# Substitutions in a minibinder against a UPF0102 protein

An isoleucine on a target helix sits at the centre of this site, touched by two helices of an 80-residue minibinder. The target is UPF0102 protein ENW42_04655 from an Armatimonadota bacterium. All complexes here are modelled, and all binding outcomes are computed rather than measured.

Target sequence: MPTPRSRLGRSAEIAAAAELGRCGYRIITSNYRCRYGEIDLIAREGDCLVFVEVRCKRTDSFGSPAESITISKQRKLITTAQYYLKECASEDISCRFDVVEVVLSEGKLVVREIIRDAFSL

Starting binder: EPTIPSILARLARLIFENGVDSEELRKLLYSILEDGRGGINPPEKIRQQKVDALKRFAEENKDKKELSEALKLLAGAVAQ

Modelled complex:
């Protein structure tokens, strides 16, 4: 059976995608997978190709900033993004990684923050 | 006037709150977010199929009033 984080994570990804759309991002691909890993969302903001990691927390009691993604996770995302760029995109395109923090607070799922350019290739 | 992304944000909350965990619905919502972003809108038949699917999901979840209403609202927005 799915874990609470798995179902929550799936709903958080939809919420993040919708909010990015409201902010002018254009969603290109959701749930990209290859043999090197997964990327939650791939989007464009203007001429920039944006790889998006969605993070979900169950509480907003601390008001804390989004936690850093581990170095191991960053490396996996970078490798996966490099594969996407090689297979699916022009080599002339600017790219970056964004993190979207989604919070489950009092039963409500809310996008708390879009952290642009959270880390680089 | 609600936009497709604003309706989808509302739907994400309602799907979670009502304990709905449908792969088919999730894929449908992503496909709607992806429409027009590659510079090409889907054919009218495909768009109508998405509208029909949203209406079917709304009927299947009619006991969850807010969720069903949001799905119908999205169906109307997609139909335009």
């Amino acid at each position: 059976m799915p874990t609470p984080r798995s179902r929550l994570g799936r709903s958080a990804e939809i919420a993040a995608a919708a909010e990015l759309g409201r902010c002018g991002y254009r969603i290109i691909t959701s749930n990209y997978r290859c043999r090197y890993g997964e990327i939650d969302l791939i989007a464009r903001e203007g001429d920039c190709l944006v790889f998006v990691e969605v993070r979900c927390k169950r509480t907003d009691s601390f008001g804390s900033p989004a936690e850093s993604i581990t170095i191991s996770k960053q490396r996996k995302l970078i490798t996966t993004a490099q594969y996407y760029l090689k297979e699916c995109a022009s080599e002339d395109i600017s790219c970056r990684f964004d993190v979207v923090e989604v919070v489950l607070s009092e039963g409500k799922l809310v996008v708390r923050e879009i952290i642009r350019d959270a880390f680089s290739l | 006037e609600p936009t497709i992304p604003s309706i989808l944000a509302r739907l994400a909350r309602l799907i979670f709150e009502n304990g709905v965990d449908s792969e088919e619905l999730r894929k449908l919502l992503y496909s709607i977010l992806e429409d027009g972003r590659g510079g090409i809108n889907p054919p009218e038949k495909i768009r109508q199929q998405k509208v029909d699917a949203l209406k079917r999901f709304a009927e299947e979840n009619k006991d969850k009033k807010e969720l069903s209403e949001a799905l119908k609202l999205l169906a109307g927005a997609v139909a335009q």

That isoleucine is target I14. Each candidate makes substitutions in the binder and is compared with its parent, the best design so far.

## F16I/Y30F/E34L

Problem: Is the target predicted to be bound less tightly after F16I/Y30F/E34L?

Solution: Yes, far less tightly. In the starting binder, F16 on helix 1 lies against target R7, L8, S11 and L104, while Y30 and E34 on helix 2 hydrogen-bond to target E13 and S30, respectively. The substitutions remove a ring and both bonding groups. No reliable pose emerges, so their separate costs are unknown.

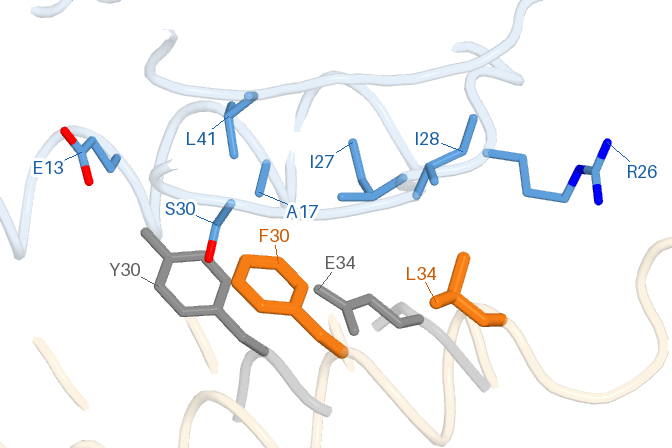
Binder Y30F/E34L near target E13, I28 and S30, with old side chains gray, new ones orange and target residues blue. These views use one predicted model apiece and draw its polar contacts as dashes; the description keeps to bonds found in a majority of the models.

## F16I/L33Q

Problem: Does F16I/L33Q strengthen or weaken the modelled complex?

Solution: It weakens it greatly, leaving the binder's placement uncertain. Binder L33, on helix 2, covers target A17 and A18. A polar glutamine may suit those methyl groups poorly, although the missing F16 ring could also be responsible.

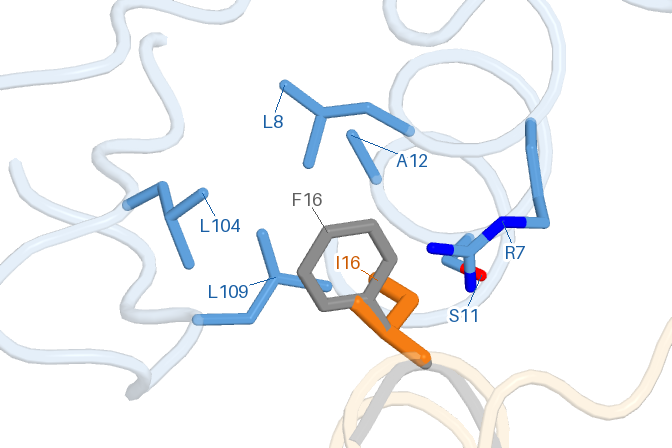
Binder F16I, laid onto the earlier design's pose, near target R7, L8, S11 and L104.

## P5D/S6N

Problem: How does predicted binding shift, if at all, with P5D/S6N?

Solution: It shifts downward. Early in helix 1, binder P5 rests on target G21 and R22, and binder S6 grazes that arginine. Aspartate might be expected to pair with it, but no dependable pose supports this. Losing the proline's packing may be the cost.

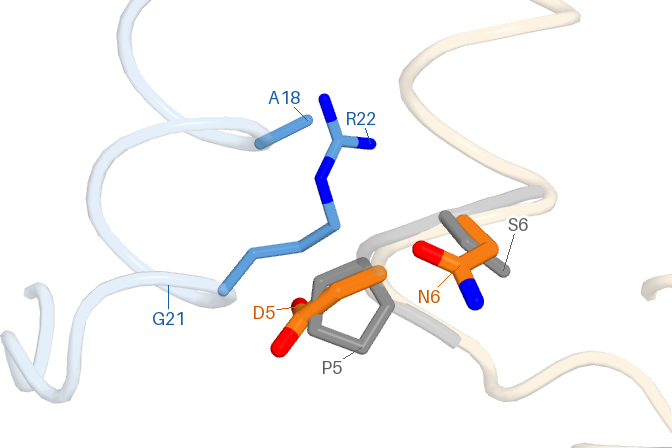
Binder P5D/S6N beside target A18, G21 and R22.

## F16W/R37E/G38A

Problem: Is F16W/R37E/G38A a predicted upgrade over the best design so far?

Solution: No, it is a large downgrade, with no trustworthy geometry. Tryptophan may be too bulky for the space binder F16 occupies. On helix 2, however, the candidate also reverses the charge of R37, which contacts target R26, and enlarges the adjacent glycine.

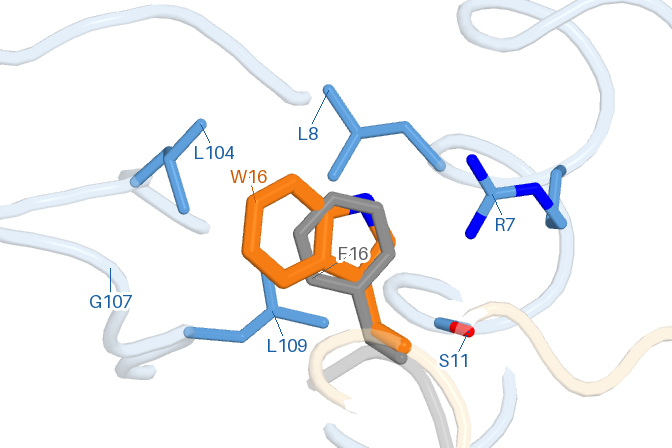
Binder F16W among target R7, L8, S11 and L104.

## S6N/I15K/E34F

Problem: Is the target expected to be held less tightly after S6N/I15K/E34F?

Solution: Yes, much less tightly, and the new contacts are unresolved. Binder I15 brushes target R7 and S11, so lysine could bring like charges together. Phenylalanine also cannot reproduce the hydrogen bonds from binder E34 to target S30.

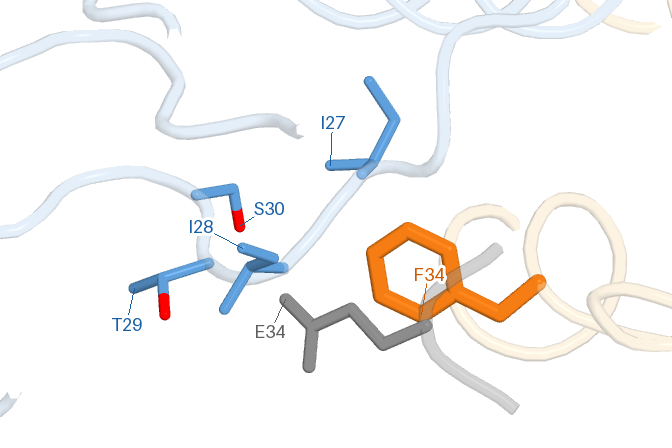
Binder E34F beside target I27, I28, T29 and S30.

## S6N/A9V/F16V

Problem: Does S6N/A9V/F16V make the predicted complex stronger or weaker?

Solution: Much weaker, without a convincing pose. Binder A9 only skims target A18, and valine may crowd that spot, whereas valine at binder position 16 offers less surface than the ring. Two added β-branched residues could also destabilize helix 1.

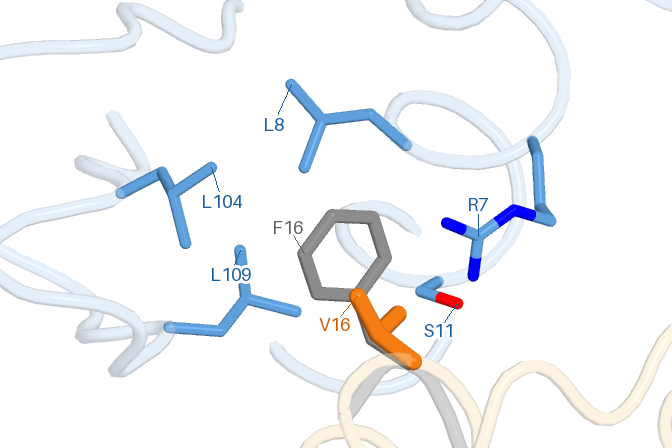
Binder F16V, superimposed on the earlier design's pose, near target R7, L8 and L104.

## I15F/E17N/E34Y

Problem: Which way, if any, does computed binding move with I15F/E17N/E34Y?

Solution: Sharply downward. Binder I15 and E17 are marginal contacts, the latter near target G107 and K108, while binder E34 engages target I28 and S30. The new rings may be hard to accommodate, but the model is too uncertain to locate a clash.

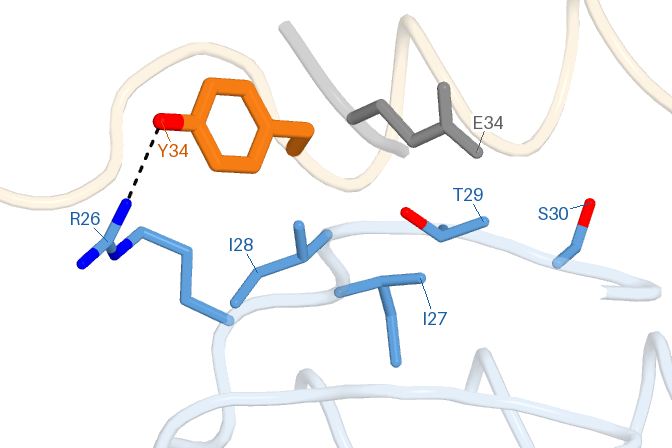
Binder E34Y alongside target I27, I28 and S30.

## A12T/R26Q

Problem: Does A12T/R26Q count as an upgrade in predicted binding?

Solution: No, it is a steep downgrade, and no clear pose remains. Binder A12 fits against target I14 and A15, where a larger, partly polar threonine may lack room. R26Q removes a binder charge close to the similarly charged target R10, but any relief fails to rescue the pair.

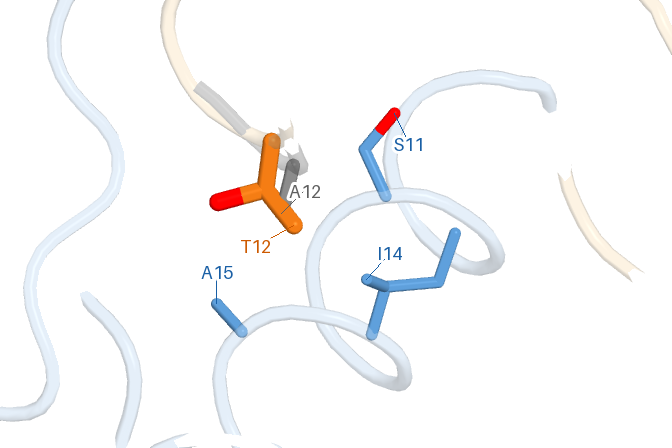
Binder A12T facing target S11, I14 and A15.

## R13L/F16S/R37A

Problem: Will the modelled grip on the target loosen after R13L/F16S/R37A?

Solution: Yes, greatly. Three contacting binder side chains shrink: R13 by target L109, F16 by target L8 and L104, and R37 by target R26. Lost packing is a plausible cause, though no firm structure confirms it.

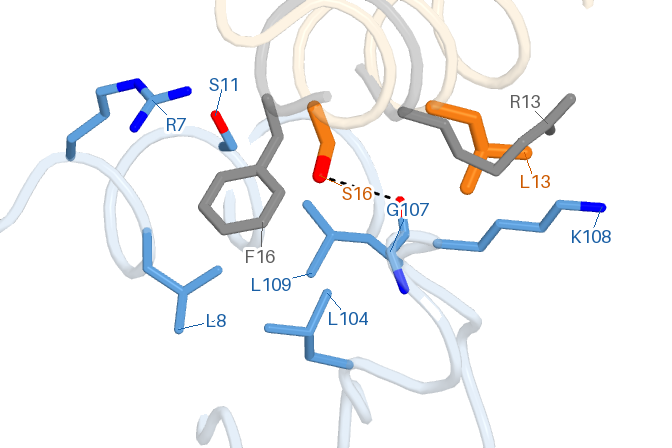
Binder R13L/F16S near target L8, L104 and L109.

## P5S/F16L

Problem: Does P5S/F16L strengthen or weaken the computed complex?

Solution: It weakens it severely, leaving the docking in doubt. Leucine keeps binder position 16 hydrophobic, which suggests that the ring's shape matters too. Yet binder P5, which contacts target G21 and R22, is lost at the same time. The starting binder remains the best design so far.

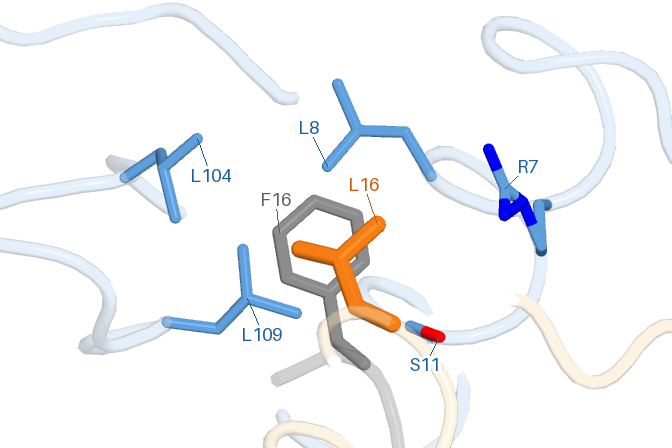
Binder F16L among target R7, L8, S11 and L104.

## L8V/E17Q/R37S

Problem: How does predicted binding respond, if at all, to L8V/E17Q/R37S?

Solution: It shifts far upward. Binder V8 settles against target A18, which leucine hardly touched. Binder Q17 turns a glancing contact into a hydrogen bond to the backbone of target G107. Binder S37 bonds to the backbone of target I27, replacing the arginine's contacts with target R26, and binder L29 now reaches target I14.

Neutral polar groups may secure both ends of the site through exposed backbone, though no substitution is tested alone. All three are carried forward.

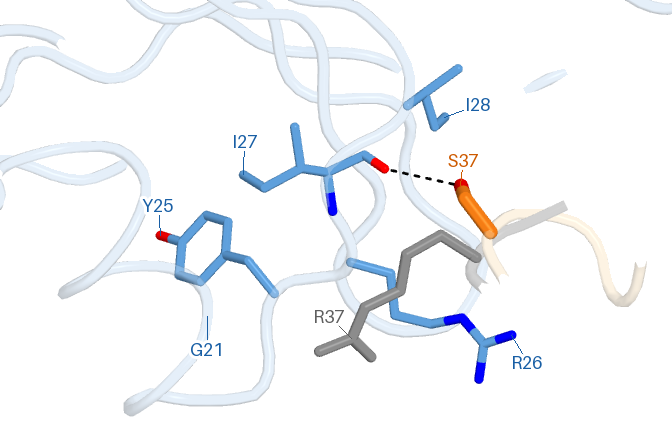
Binder R37S beside target Y25, R26 and I27.

## L29F/L33Y/S37T

Problem: Is L29F/L33Y/S37T an expected upgrade over the best design so far?

Solution: No, it is a major downgrade, with no credible pose. Binder L29 and L33 meet target I14, A17 and A18, and larger rings could push the helices apart. Threonine keeps a hydroxyl at binder position 37, but its methyl might disturb the bond to target I27.

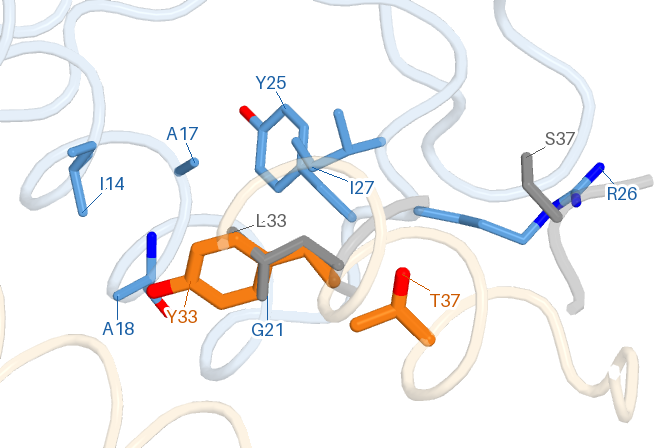
Binder L33Y/S37T near target A17, A18 and I27.

## R13Y/F16V/D21Q

Problem: Is the target predicted to be held less tightly after R13Y/F16V/D21Q?

Solution: Yes, far less tightly. In the best design so far, F16 touches target R7, L8, S11, L104 and L109; valine retains only L8. In the binder's loop, D21Q loses the salt bridge to target R10. Binder Y13 adds target L104 and G107 to the K108 contact that arginine now makes, but this and gains elsewhere apparently cannot compensate.

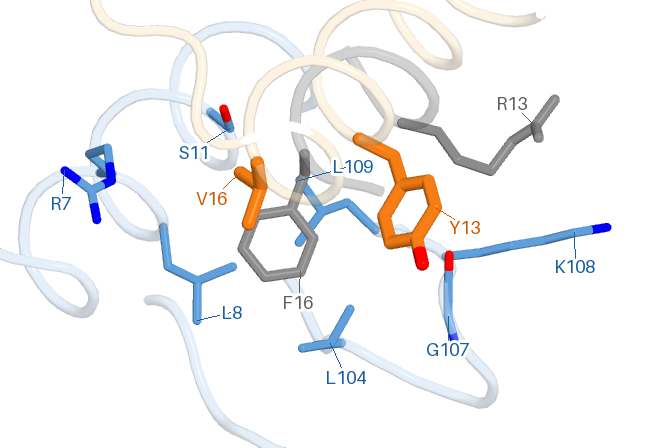
Binder R13Y/F16V near target L8, L104, G107 and K108.

## R13Q/R26L

Problem: Does R13Q/R26L tighten or loosen the modelled complex?

Solution: It tightens it. Binder Q13 exchanges contact with target K108 for packing against target L109 and a hydrogen bond to its backbone. Binder L26 still touches target R10 and I14, without the charge repulsion. Either change could help, as could small packing shifts elsewhere. Both substitutions are kept.

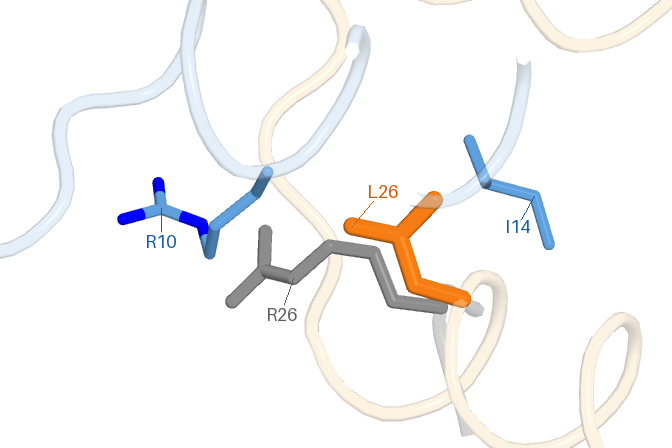
Binder R26L beside target R10 and I14.

## D21E/E34F

Problem: How does computed binding shift, if at all, with D21E/E34F?

Solution: It shifts downward. Binder E21 keeps its charge but loses the salt bridge to target R10, which pairs with binder E23 instead. Binder F34 lies against target I27 and I28 but gives up the hydrogen bonds to target S30. The new contacts seem not to repay the old ones.

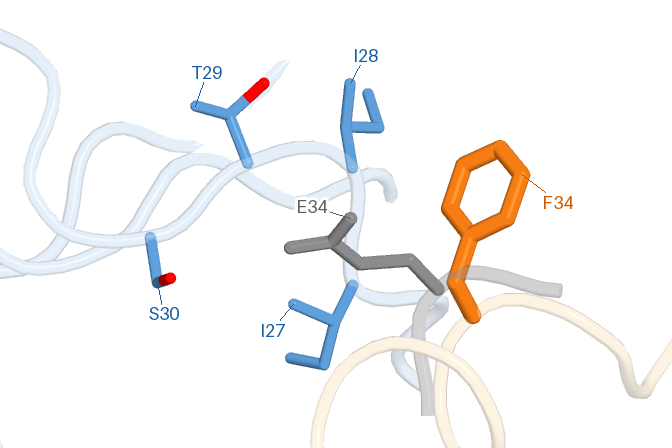
Binder E34F next to target I27, I28 and S30.

## P5K/F16Y/D21G

Problem: Is P5K/F16Y/D21G an upgrade for predicted binding?

Solution: No, it is a large downgrade. Binder K5 adds a bond to the backbone of target G21, and binder Y16 keeps the ring's contacts except target L109. D21G, however, removes the salt bridge to target R10 and packing against target R7. That loss, a more flexible loop or the added hydroxyl could each contribute.

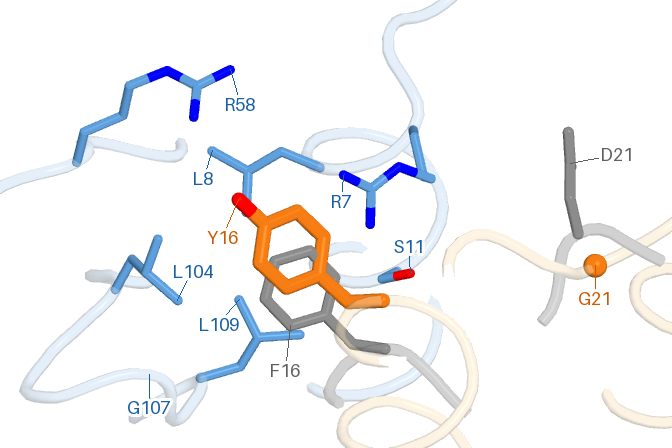
Binder F16Y/D21G near target R7, L8, S11 and L104.

## Q13T/L26R/G36W

Problem: Is the target expected to be bound less tightly after Q13T/L26R/G36W?

Solution: No, more tightly. Binder T13 preserves the bond to the backbone of target L109 and leans on target K108. On helix 2, W36 covers target G21, where the binder's glycine made no lasting contact; a target glycine plausibly leaves room for a broad ring. Binder R26 again brings positive charge near target R10, so that arrangement is at least tolerated. All three are carried forward, their individual effects unknown.

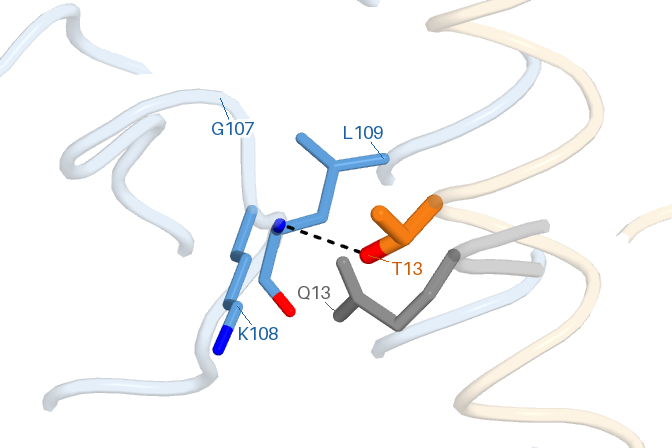
Binder Q13T beside target G107, K108 and L109.

## L8V/R13T/E17Q/G36W/R37S

The best design overall carries these five substitutions and is predicted to bind far better than the start.

Final binder: EPTIPSIVARLATLIFQNGVDSEELRKLLYSILEDWSGGINPPEKIRQQKVDALKRFAEENKDKKELSEALKLLAGAVAQ

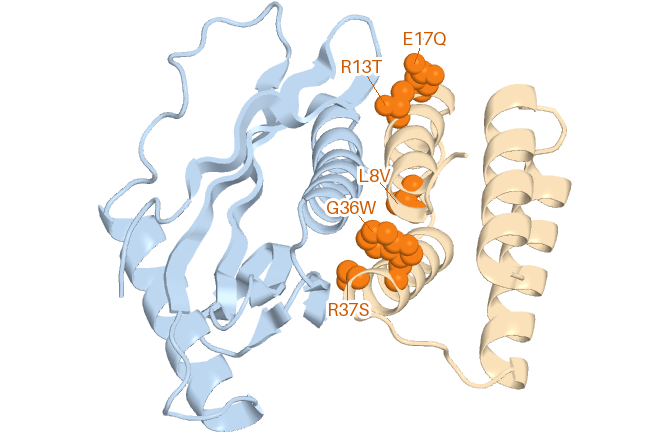
The whole final complex, with the target pale blue, the binder pale orange and side chains that differ from the start as orange spheres.

## What this target wants from a binder

The predictions favor a closely fitted nonpolar centre: binder V8, A12, L29 and L33 over target I14, A15, A17 and A18, with binder Y30 alongside. They also favor phenylalanine at binder position 16, against target R7, L8, S11 and L104. Every candidate replacing it fares far worse, although each carries other substitutions too.

Around that centre, they favor neutral polar side chains that reach target backbone: threonine or glutamine at binder 13 for target L109, glutamine at 17 for target G107, and serine at 37 for target I27. Binder D21 pairs with target R10, while binder P5 and W36 cover target R22 and G21. Binder position 26 accepts leucine or arginine. Glutamate remains favored at 34, though the final model shows it packing against target I27 and I28 without its earlier hydrogen bonds, so those bonds do not fully explain the preference.

With the caution that all substitutions come in groups, the predictions argue against enlarging binder A12, L29 or L33, placing leucine or an aromatic ring at 34, and giving up P5, F16 or D21.